The starting design is a 124-residue nanobody set against a mostly helical surface of a LacI family DNA-binding transcriptional regulator from Hyphomicrobiales. Every structure and outcome here comes from computed predictions, not from measurement.

Target sequence: MRGIPKTRFCTIAQIANRTGLGTTTVFRALRNERYISVEVREAISLAVHDLNEKAIRRYREEVERLR

Starting binder sequence: QVQLQESGGGLVQTGGSLRLSCKASGRTSSINYVAWSRQAPGKQREFVASIRWSDGDTYYSGSVKGRFTVSRDNAKETVYLQMNDLKPEDSAVYYCAAYVRYRRPGGTGIRIYWGRGTQVTVSS

This is the structural model for those sequences.
């Protein structure tokens, strides 16, 4: 998993919940990845990729339901 | 503080299946995620799949979605990777990793514990 996705479909609170990190840590990481360790960056990257995919899937399912 | 041991790798023909196991020991209650990654010779390590320790929620890379399933047996503290419809490009050393939250001055950190890896070879 490389880098935190620039496009996000998830909230800071969701990322904090998934990673177990504080919301301030997540906020700082999203503004500038240089302030965090490699391990924290990888954990946030995984969480964002995961949450984005789930958000996109929910959106697609809702669009299909409305057809 | 978390030790991981992979097993279940081997040689299999294209179209075949394997199930990998990742046995966790130590402070396993501290785990947030277990992730499977793989590395083929001359390539960068790539993410395969993950499972959240608390609720079993899963996530897959696009290259394996629909073919691989990650699961957890809470009683045995073991995570599985069921690999179906294997292809030669799936050949790699497969690693499991535990993402563990820890406390430090100024906040919360993450530590990643890696297993030693298990070889999967898919022949044509």
């Amino acid at each position: 998993m490389r880098g935190i996705p620039k496009t996000r479909f998830c909230t800071i609170a969701q990322i904090a919940n998934r990673t177990g990190l504080g919301t301030t840590t997540v906020f700082r990481a999203l503004r500038n990845e240089r302030y965090i360790s490699v391990e924290v960056r990888e954990a946030i990257s995984l969480a964002v990729h995961d949450l984005n995919e789930k958000a996109i899937r929910r959106y697609r399912e809702e669009v299909e339901r409305l057809r | 503080q978390v030790q991981l041991q992979e097993s279940g790798g081997g040689l299999v023909q294209t179209g075949g299946s394997l199930r990998l196991s990742c046995k966790a020991s130590g402070r396993t209650s501290s785990i947030n995620y277990v992730a499977w990654s793989r590395q083929a010779p001359g390539k960068q390590r790539e993410f395969v799949a993950s499972i959240r320790w608390s609720d079993g929620d899963t996530y897959y890379s696009g290259s394996v979605k629909g073919r691989f399933t990650v699961s957890r047996d809470n009683a045995k503290e073991t995570v599985y990777l069921q690999m179906n419809d294997l292809k030669p490009e799936d050949s790699a050393v497969y690693y499991c990793a535990a993402y563990v939250r820890y406390r430090r001055p100024g906040g919360t950190g993450i530590r990643i514990y890696w297993g030693r890896g298990t070889q999967v070879t898919v022949s044509s």

Numbering runs sequentially along each chain, with no antibody scheme. The binder's CDR3 lies across target Gly20, Leu21, Glu39, Val40, Glu42 and Ala43. Binder Tyr33, Phe47, Ser50 and Tyr59 gather around target Leu46, while CDR2 meets a charged patch that includes target Arg18, Asp50 and Lys54. This design is the first running best, and all changes are to the binder.

## Trial 1: Positions 33 and 111

Problem: Tyr33 in CDR1 rests against target Arg18 and Leu46, and Arg111 in CDR3 grazes target Glu39. Is changing tyrosine 33 to threonine and arginine 111 to phenylalanine likely to hurt the interaction?

Solution: Yes, predicted binding is far worse, and the variant cannot be placed reliably on the target. Neither change can be blamed separately from this trial.

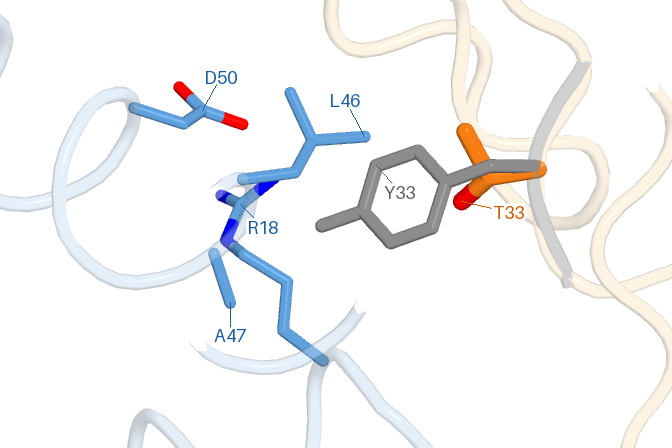
Tyrosine 33 to threonine, laid onto the earlier pose, with the old side chain gray, the new one orange, and target Arg18, Leu46, Ala47 and Asp50 blue. Each close-up shows one of several predicted models, with close polar atoms joined by dashes; the text counts only contacts that most of the models share.

## Trial 2: Positions 57 and 112

Problem: Asp57 in CDR2 forms salt bridges with target Arg18 and Lys54, close to the like-charged Asp50. Ile112 in CDR3 lies against target Glu39 and Glu42. With aspartate 57 to tyrosine and isoleucine 112 to valine, should the variant bind worse than the running best?

Solution: Yes, it is expected to bind far worse, and no dependable pose emerges. Losing the charge behind those salt bridges may matter, as may shortening binder residue 112.

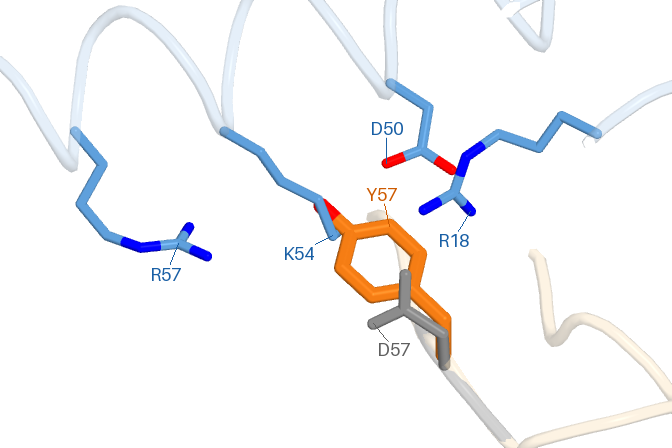
Aspartate 57 to tyrosine, laid onto the earlier pose beside target Arg18, Asp50, Lys54 and Arg57.

## Trial 3: Position 111

Problem: Binder Arg111 only brushes target Glu39. Is arginine 111 to phenylalanine alone a help, a hindrance or neither?

Solution: A predicted hindrance. The new ring also just brushes target Glu39, while binder Tyr33 gains a hydrogen bond to target Arg18. The contacts do not explain the loss. It is milder than in trial 1, suggesting that threonine 33 adds to the harm there.

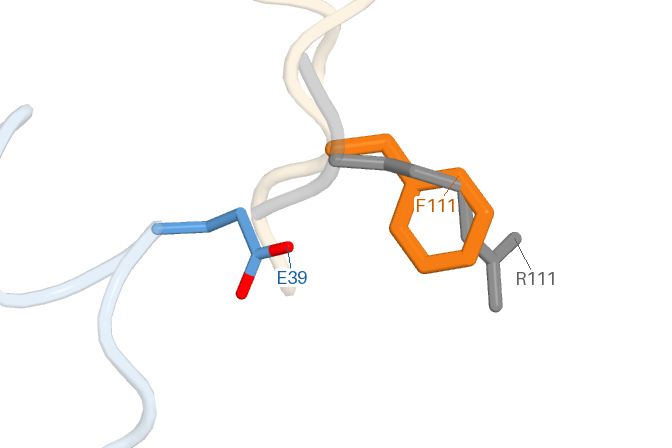
Arginine 111 to phenylalanine, near target Glu39.

## Trial 4: Position 34

Problem: Val34 in CDR1 has no consistent contact with the target. Is valine 34 to isoleucine predicted to strengthen or weaken binding?

Solution: Neither; predicted binding stays about the same, and the starting design stands. Isoleucine makes no lasting contact either, so its extra carbon probably adds nothing to the interface.

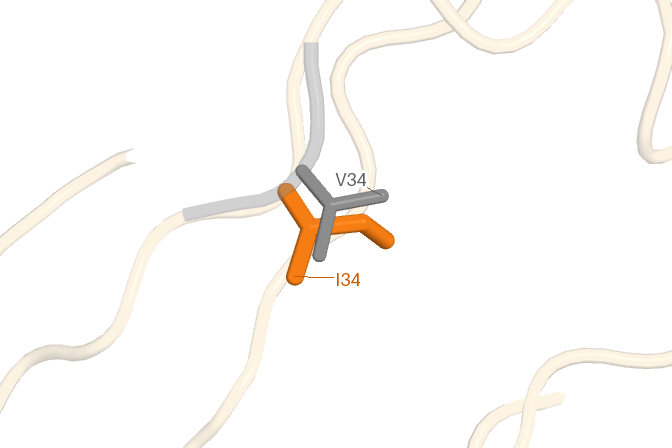
Valine 34 to isoleucine, with no target residue near enough to draw.

## Trial 5: Positions 33 and 52

Problem: Binder Tyr33 leans on target Arg18 and Leu46, while Arg52 in CDR2 holds its positive charge near that same Arg18. Are tyrosine 33 to threonine and arginine 52 to phenylalanine likely to hurt?

Solution: No, they are predicted to help, and both enter the running best. Binder Phe52 nestles against target Arg18, Leu46, Ala47 and Asp50, while binder Thr33 scarcely reaches target Leu46. Binder Asp55 gains a salt bridge with target Arg18, and binder Lys65 no longer sits near target Arg57. Replacing charge repulsion with aromatic packing is the likely benefit, and the smaller threonine may make room, but the two changes are not tested apart.

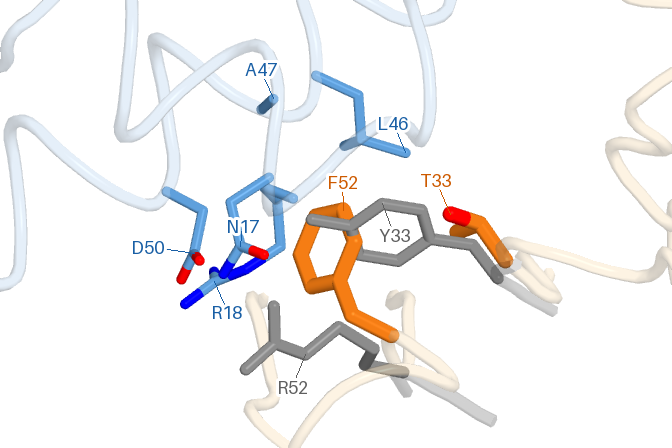
Arginine 52 to phenylalanine and tyrosine 33 to threonine, with target Arg18, Leu46, Ala47 and Asp50.

## Trial 6: Position 34

Problem: Binder Val34 still has no stable partner on the target. With valine 34 to isoleucine, should the variant bind worse than the new running best?

Solution: No, it is expected to bind about the same, and valine stays. Isoleucine again finds no partner, which probably explains the indifference.

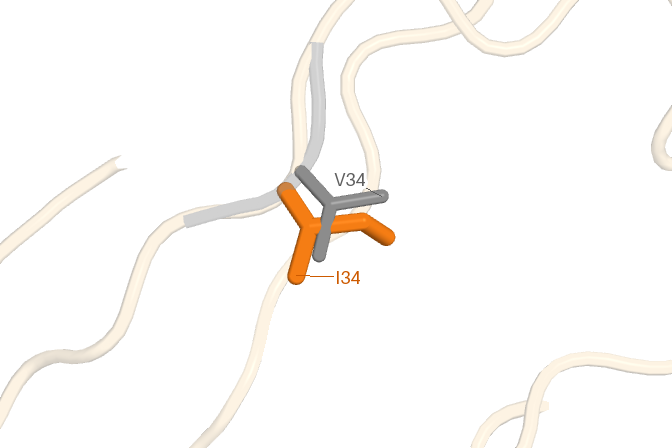
Valine 34 to isoleucine, with no target residue within drawing range.

## Trial 7: Positions 59 and 101

Problem: Tyr59 in CDR2 lies along target His49, Asp50 and Glu53, and Arg101 in CDR3 rests on target Gly20. What is the verdict on tyrosine 59 to isoleucine with arginine 101 to tyrosine?

Solution: A large predicted hindrance. Binder Ile59 meets target Leu46, His49 and Asp50, and binder Tyr101 only skims target Thr19. Binder Ser54, Asp55 and Asp57 gain contacts, but binder Thr58 loses its backbone hydrogen bond to target Lys54, and binder Lys65 its salt bridge with target Glu53. This suggests an unfavorable shift around CDR2, which either change could cause.

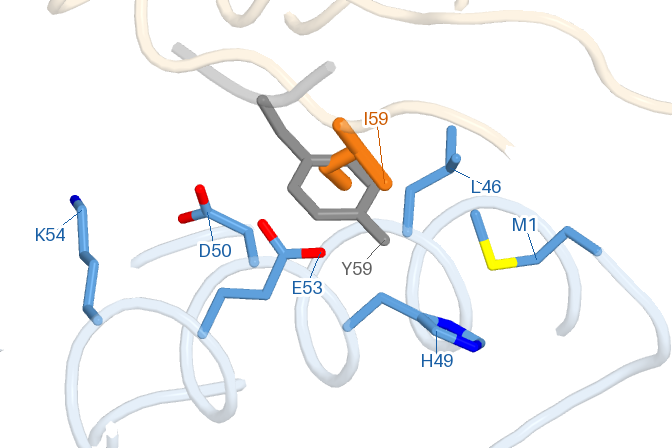
Tyrosine 59 to isoleucine, with target Leu46, His49, Asp50, Glu53 and Lys54.

## Trial 8: Positions 59 and 101

Problem: Binder Tyr59 again starts against target His49, Asp50 and Glu53, and binder Arg101 against target Gly20. Are tyrosine 59 to threonine and arginine 101 to leucine predicted to strengthen or weaken binding?

Solution: Neither; predicted binding is about level, and the pair is not kept. Binder Thr59 hydrogen-bonds to target Asp50, and binder Leu101 retains the contact with target Gly20. Binder Phe47 trades target Met1 for Arg2, and binder Thr108 leaves target Leu21. The new hydrogen bond may offset the missing ring.

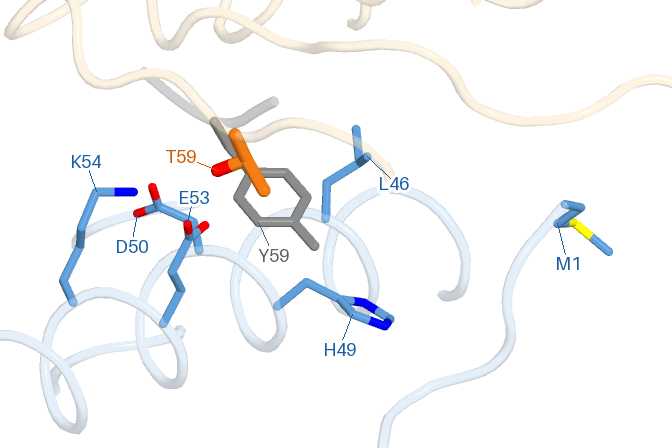
Tyrosine 59 to threonine, with target Leu46, His49, Asp50, Glu53 and Lys54.

## Trial 9: Position 111

Problem: Binder Arg111 now has no persistent target contact. Is arginine 111 to phenylalanine likely to hurt here?

Solution: No, it is predicted to help, and it joins the running best. The phenylalanine makes no persistent contact either. Binder Thr33 settles onto target Leu46, while binder Arg101 loosens from target Gly20. The contacts give no clear reason, though an effect on the shape of CDR3 is possible. The contrast with trial 3 suggests that this change depends on binder residues 33 and 52.

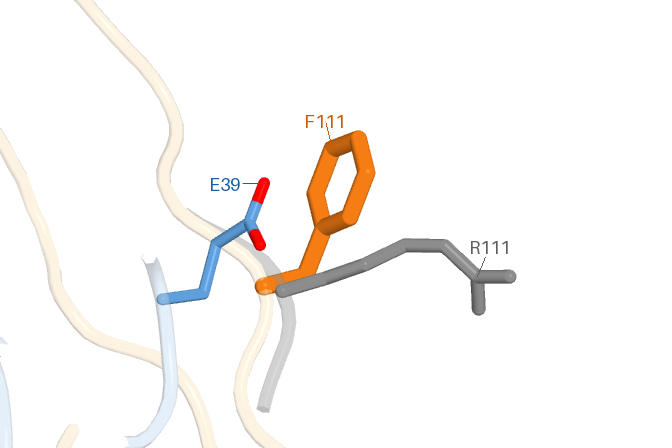
Arginine 111 to phenylalanine, shown with target Glu39.

## Trial 10: Positions 52 and 57

Problem: Binder Phe52 contacts target Arg18, Leu46, Ala47 and Asp50. Binder Asp57 sits near target Asp50, touches Lys54 and pairs with Arg57. Should phenylalanine 52 to tyrosine with aspartate 57 to glutamate make binding worse?

Solution: No, modelled binding is about the same, and the running best stands. Binder Tyr52 lies against target Arg18 and Asp50, hydrogen-bonding to the latter, as binder Ser50 now does. Binder Glu57 forms salt bridges with target Arg18 and Lys54. These polar gains may be cancelled by reduced packing on target Leu46, Ala47, His49 and Glu53.

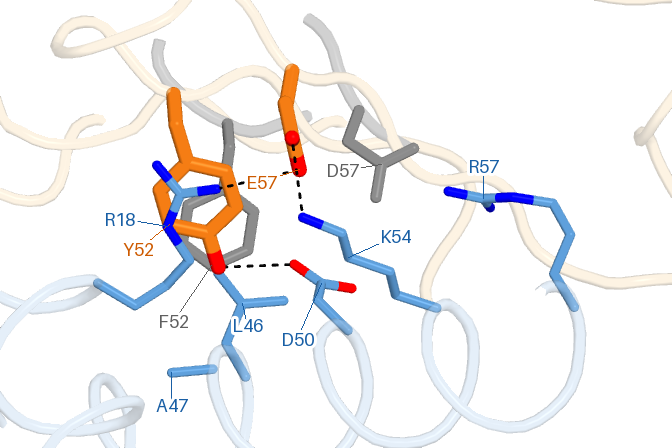
Phenylalanine 52 to tyrosine and aspartate 57 to glutamate, with target Arg18, Leu46, Ala47, Asp50, Lys54 and Arg57.

## Trial 11: Position 99

Problem: Tyr99 in CDR3 covers target Glu42, Ala43 and Leu46 and hydrogen-bonds to that glutamate. Is tyrosine 99 to valine a help, a hindrance or neither?

Solution: A predicted hindrance. Valine reaches only target Ala43, although binder Ile112 picks up target Glu42. The short side chain probably cannot replace the ring's reach or its hydroxyl.

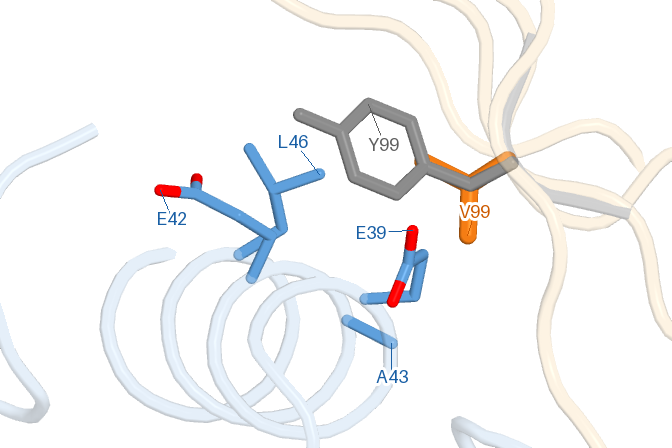
Tyrosine 99 to valine, with target Glu39, Glu42, Ala43 and Leu46.

## Trial 12: Position 52

Problem: Binder Phe52 sits among target Arg18, Leu46, Ala47 and Asp50. Is phenylalanine 52 to threonine predicted to strengthen or weaken binding?

Solution: It is predicted to weaken it greatly, leaving the binder's placement uncertain. Threonine is probably too small to span these residues.

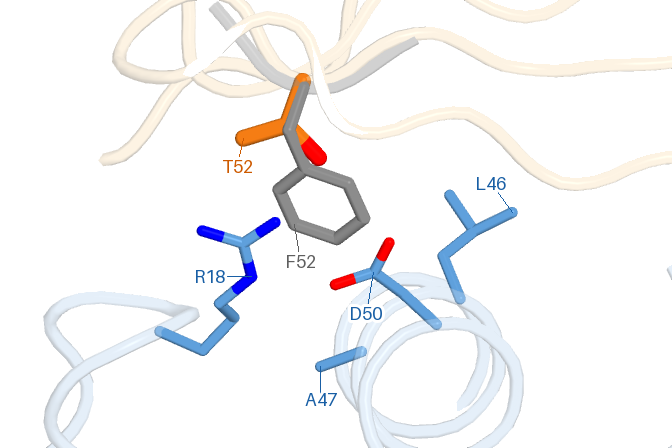
Phenylalanine 52 to threonine, laid onto the earlier pose among target Arg18, Leu46, Ala47 and Asp50.

## Trial 13: Position 110

Problem: Ile110 in CDR3 tucks against target Leu21, Glu39, Val40 and Ala43. Is isoleucine 110 to threonine likely to hurt?

Solution: Yes, predicted binding falls sharply, with no trustworthy pose. This largely nonpolar patch probably suits a hydrocarbon side chain much better than a smaller one bearing a hydroxyl.

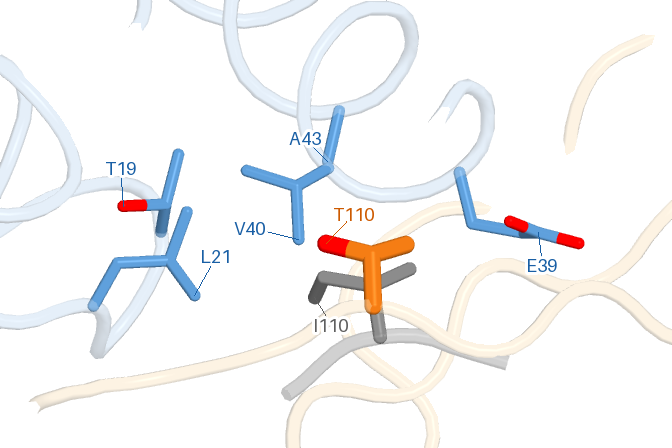
Isoleucine 110 to threonine, laid onto the earlier pose beside target Leu21, Glu39, Val40 and Ala43.

## Trial 14: Position 52

Problem: Binder Phe52 touches the target's charged Arg18 and Asp50 as well as its Leu46 and Ala47. With phenylalanine 52 to aspartate, should the variant bind worse than the running best?

Solution: Yes, it is expected to bind far worse, and no convincing arrangement is found. Aspartate could attract target Arg18, but it likely sacrifices packing and repels target Asp50.

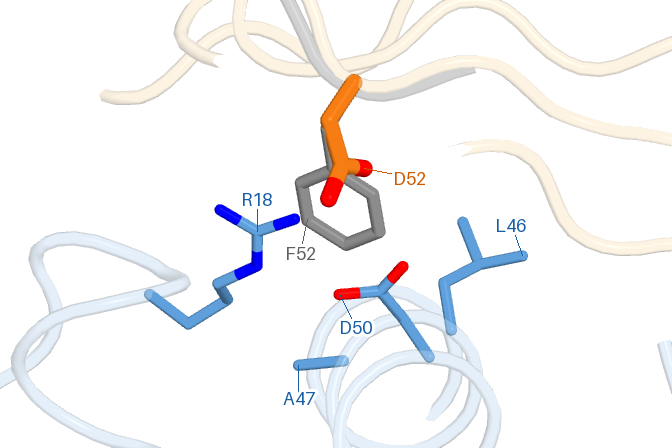
Phenylalanine 52 to aspartate, laid onto the earlier pose among target Arg18, Leu46, Ala47 and Asp50.

## Trial 15: Position 111

Problem: Binder Phe111 has no regular contact with the target. What is the verdict on phenylalanine 111 to tyrosine?

Solution: Neither help nor hindrance is predicted, so phenylalanine stays. Tyrosine also lacks a regular contact, and any indirect benefit seems available to either ring.

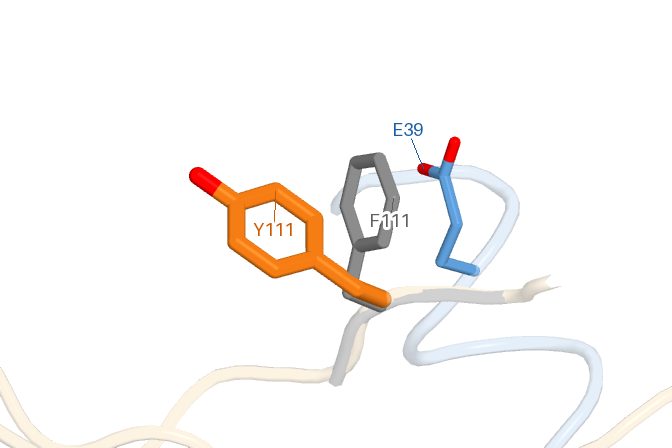
Phenylalanine 111 to tyrosine, shown with target Glu39.

## Trial 16: Positions 52 and 101

Problem: Binder Phe52 presses on target Arg18, Leu46, Ala47 and Asp50, while binder Arg101 skims target Thr19 and Gly20. Are phenylalanine 52 to arginine and arginine 101 to threonine predicted to strengthen or weaken binding?

Solution: They are predicted to weaken it greatly, with no reliable pose. Renewed repulsion from target Arg18 and loss of the ring are plausible causes, though the change at 101 may contribute.

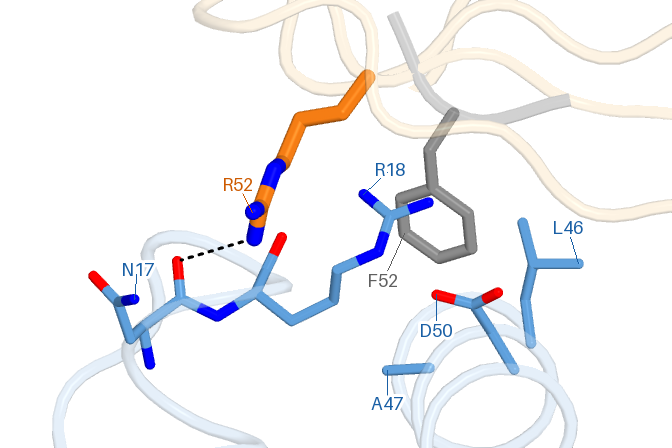
Phenylalanine 52 to arginine, with target Arg18, Leu46, Ala47 and Asp50.

## Trial 17: Position 59

Problem: Binder Tyr59 now hydrogen-bonds to target Arg2 and lies against target His49 and Glu53. Is tyrosine 59 to tryptophan likely to hurt?

Solution: Yes, predicted binding is worse. Tryptophan keeps the contacts with target His49 and Glu53 but loses the hydrogen bond, so its extra bulk appears to bring nothing in return.

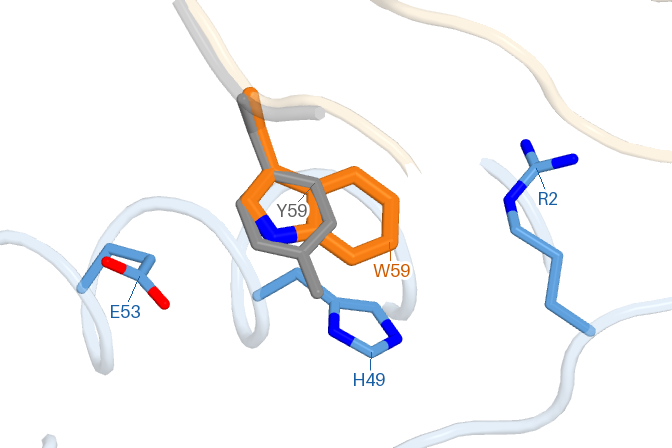
Tyrosine 59 to tryptophan, with target Arg2, His49 and Glu53.

## The overall best

The best design comes from trial 9 and carries tyrosine 33 to threonine, arginine 52 to phenylalanine and arginine 111 to phenylalanine. Its interface is modelled with confidence, and its predicted binding is far better than the starting design's.

Final binder sequence: QVQLQESGGGLVQTGGSLRLSCKASGRTSSINTVAWSRQAPGKQREFVASIFWSDGDTYYSGSVKGRFTVSRDNAKETVYLQMNDLKPEDSAVYYCAAYVRYRRPGGTGIFIYWGRGTQVTVSS

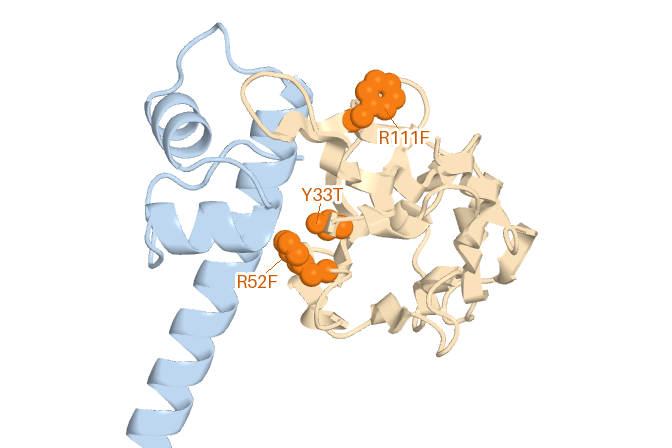
The whole final complex, with the target pale blue, the binder pale orange and the side chains that differ from the start as orange spheres.

## What this target wants

The predictions favor two nonpolar anchors. One is an aromatic ring at binder position 52, against target Arg18, Leu46, Ala47 and Asp50, accompanied here by threonine at binder position 33. The other is binder Ile110, on the patch around target Leu21, Val40 and Ala43.

Tyrosines at binder positions 99 and 59 add both packing and hydrogen bonds, although threonine at 59 is tolerated alongside leucine at 101. Complementary charges complete the modelled interface: binder Asp55 pairs with target Arg18 and Lys54, binder Asp57 with target Arg57, and binder Lys65 with target Glu53. A ring at binder position 111 is favored only once the changes at 33 and 52 are present, while valine and isoleucine serve equally at 34.

On the binder, the predictions argue against small or charged side chains at 52, a polar threonine at 110, a short valine at 99 and a bulky tryptophan at 59.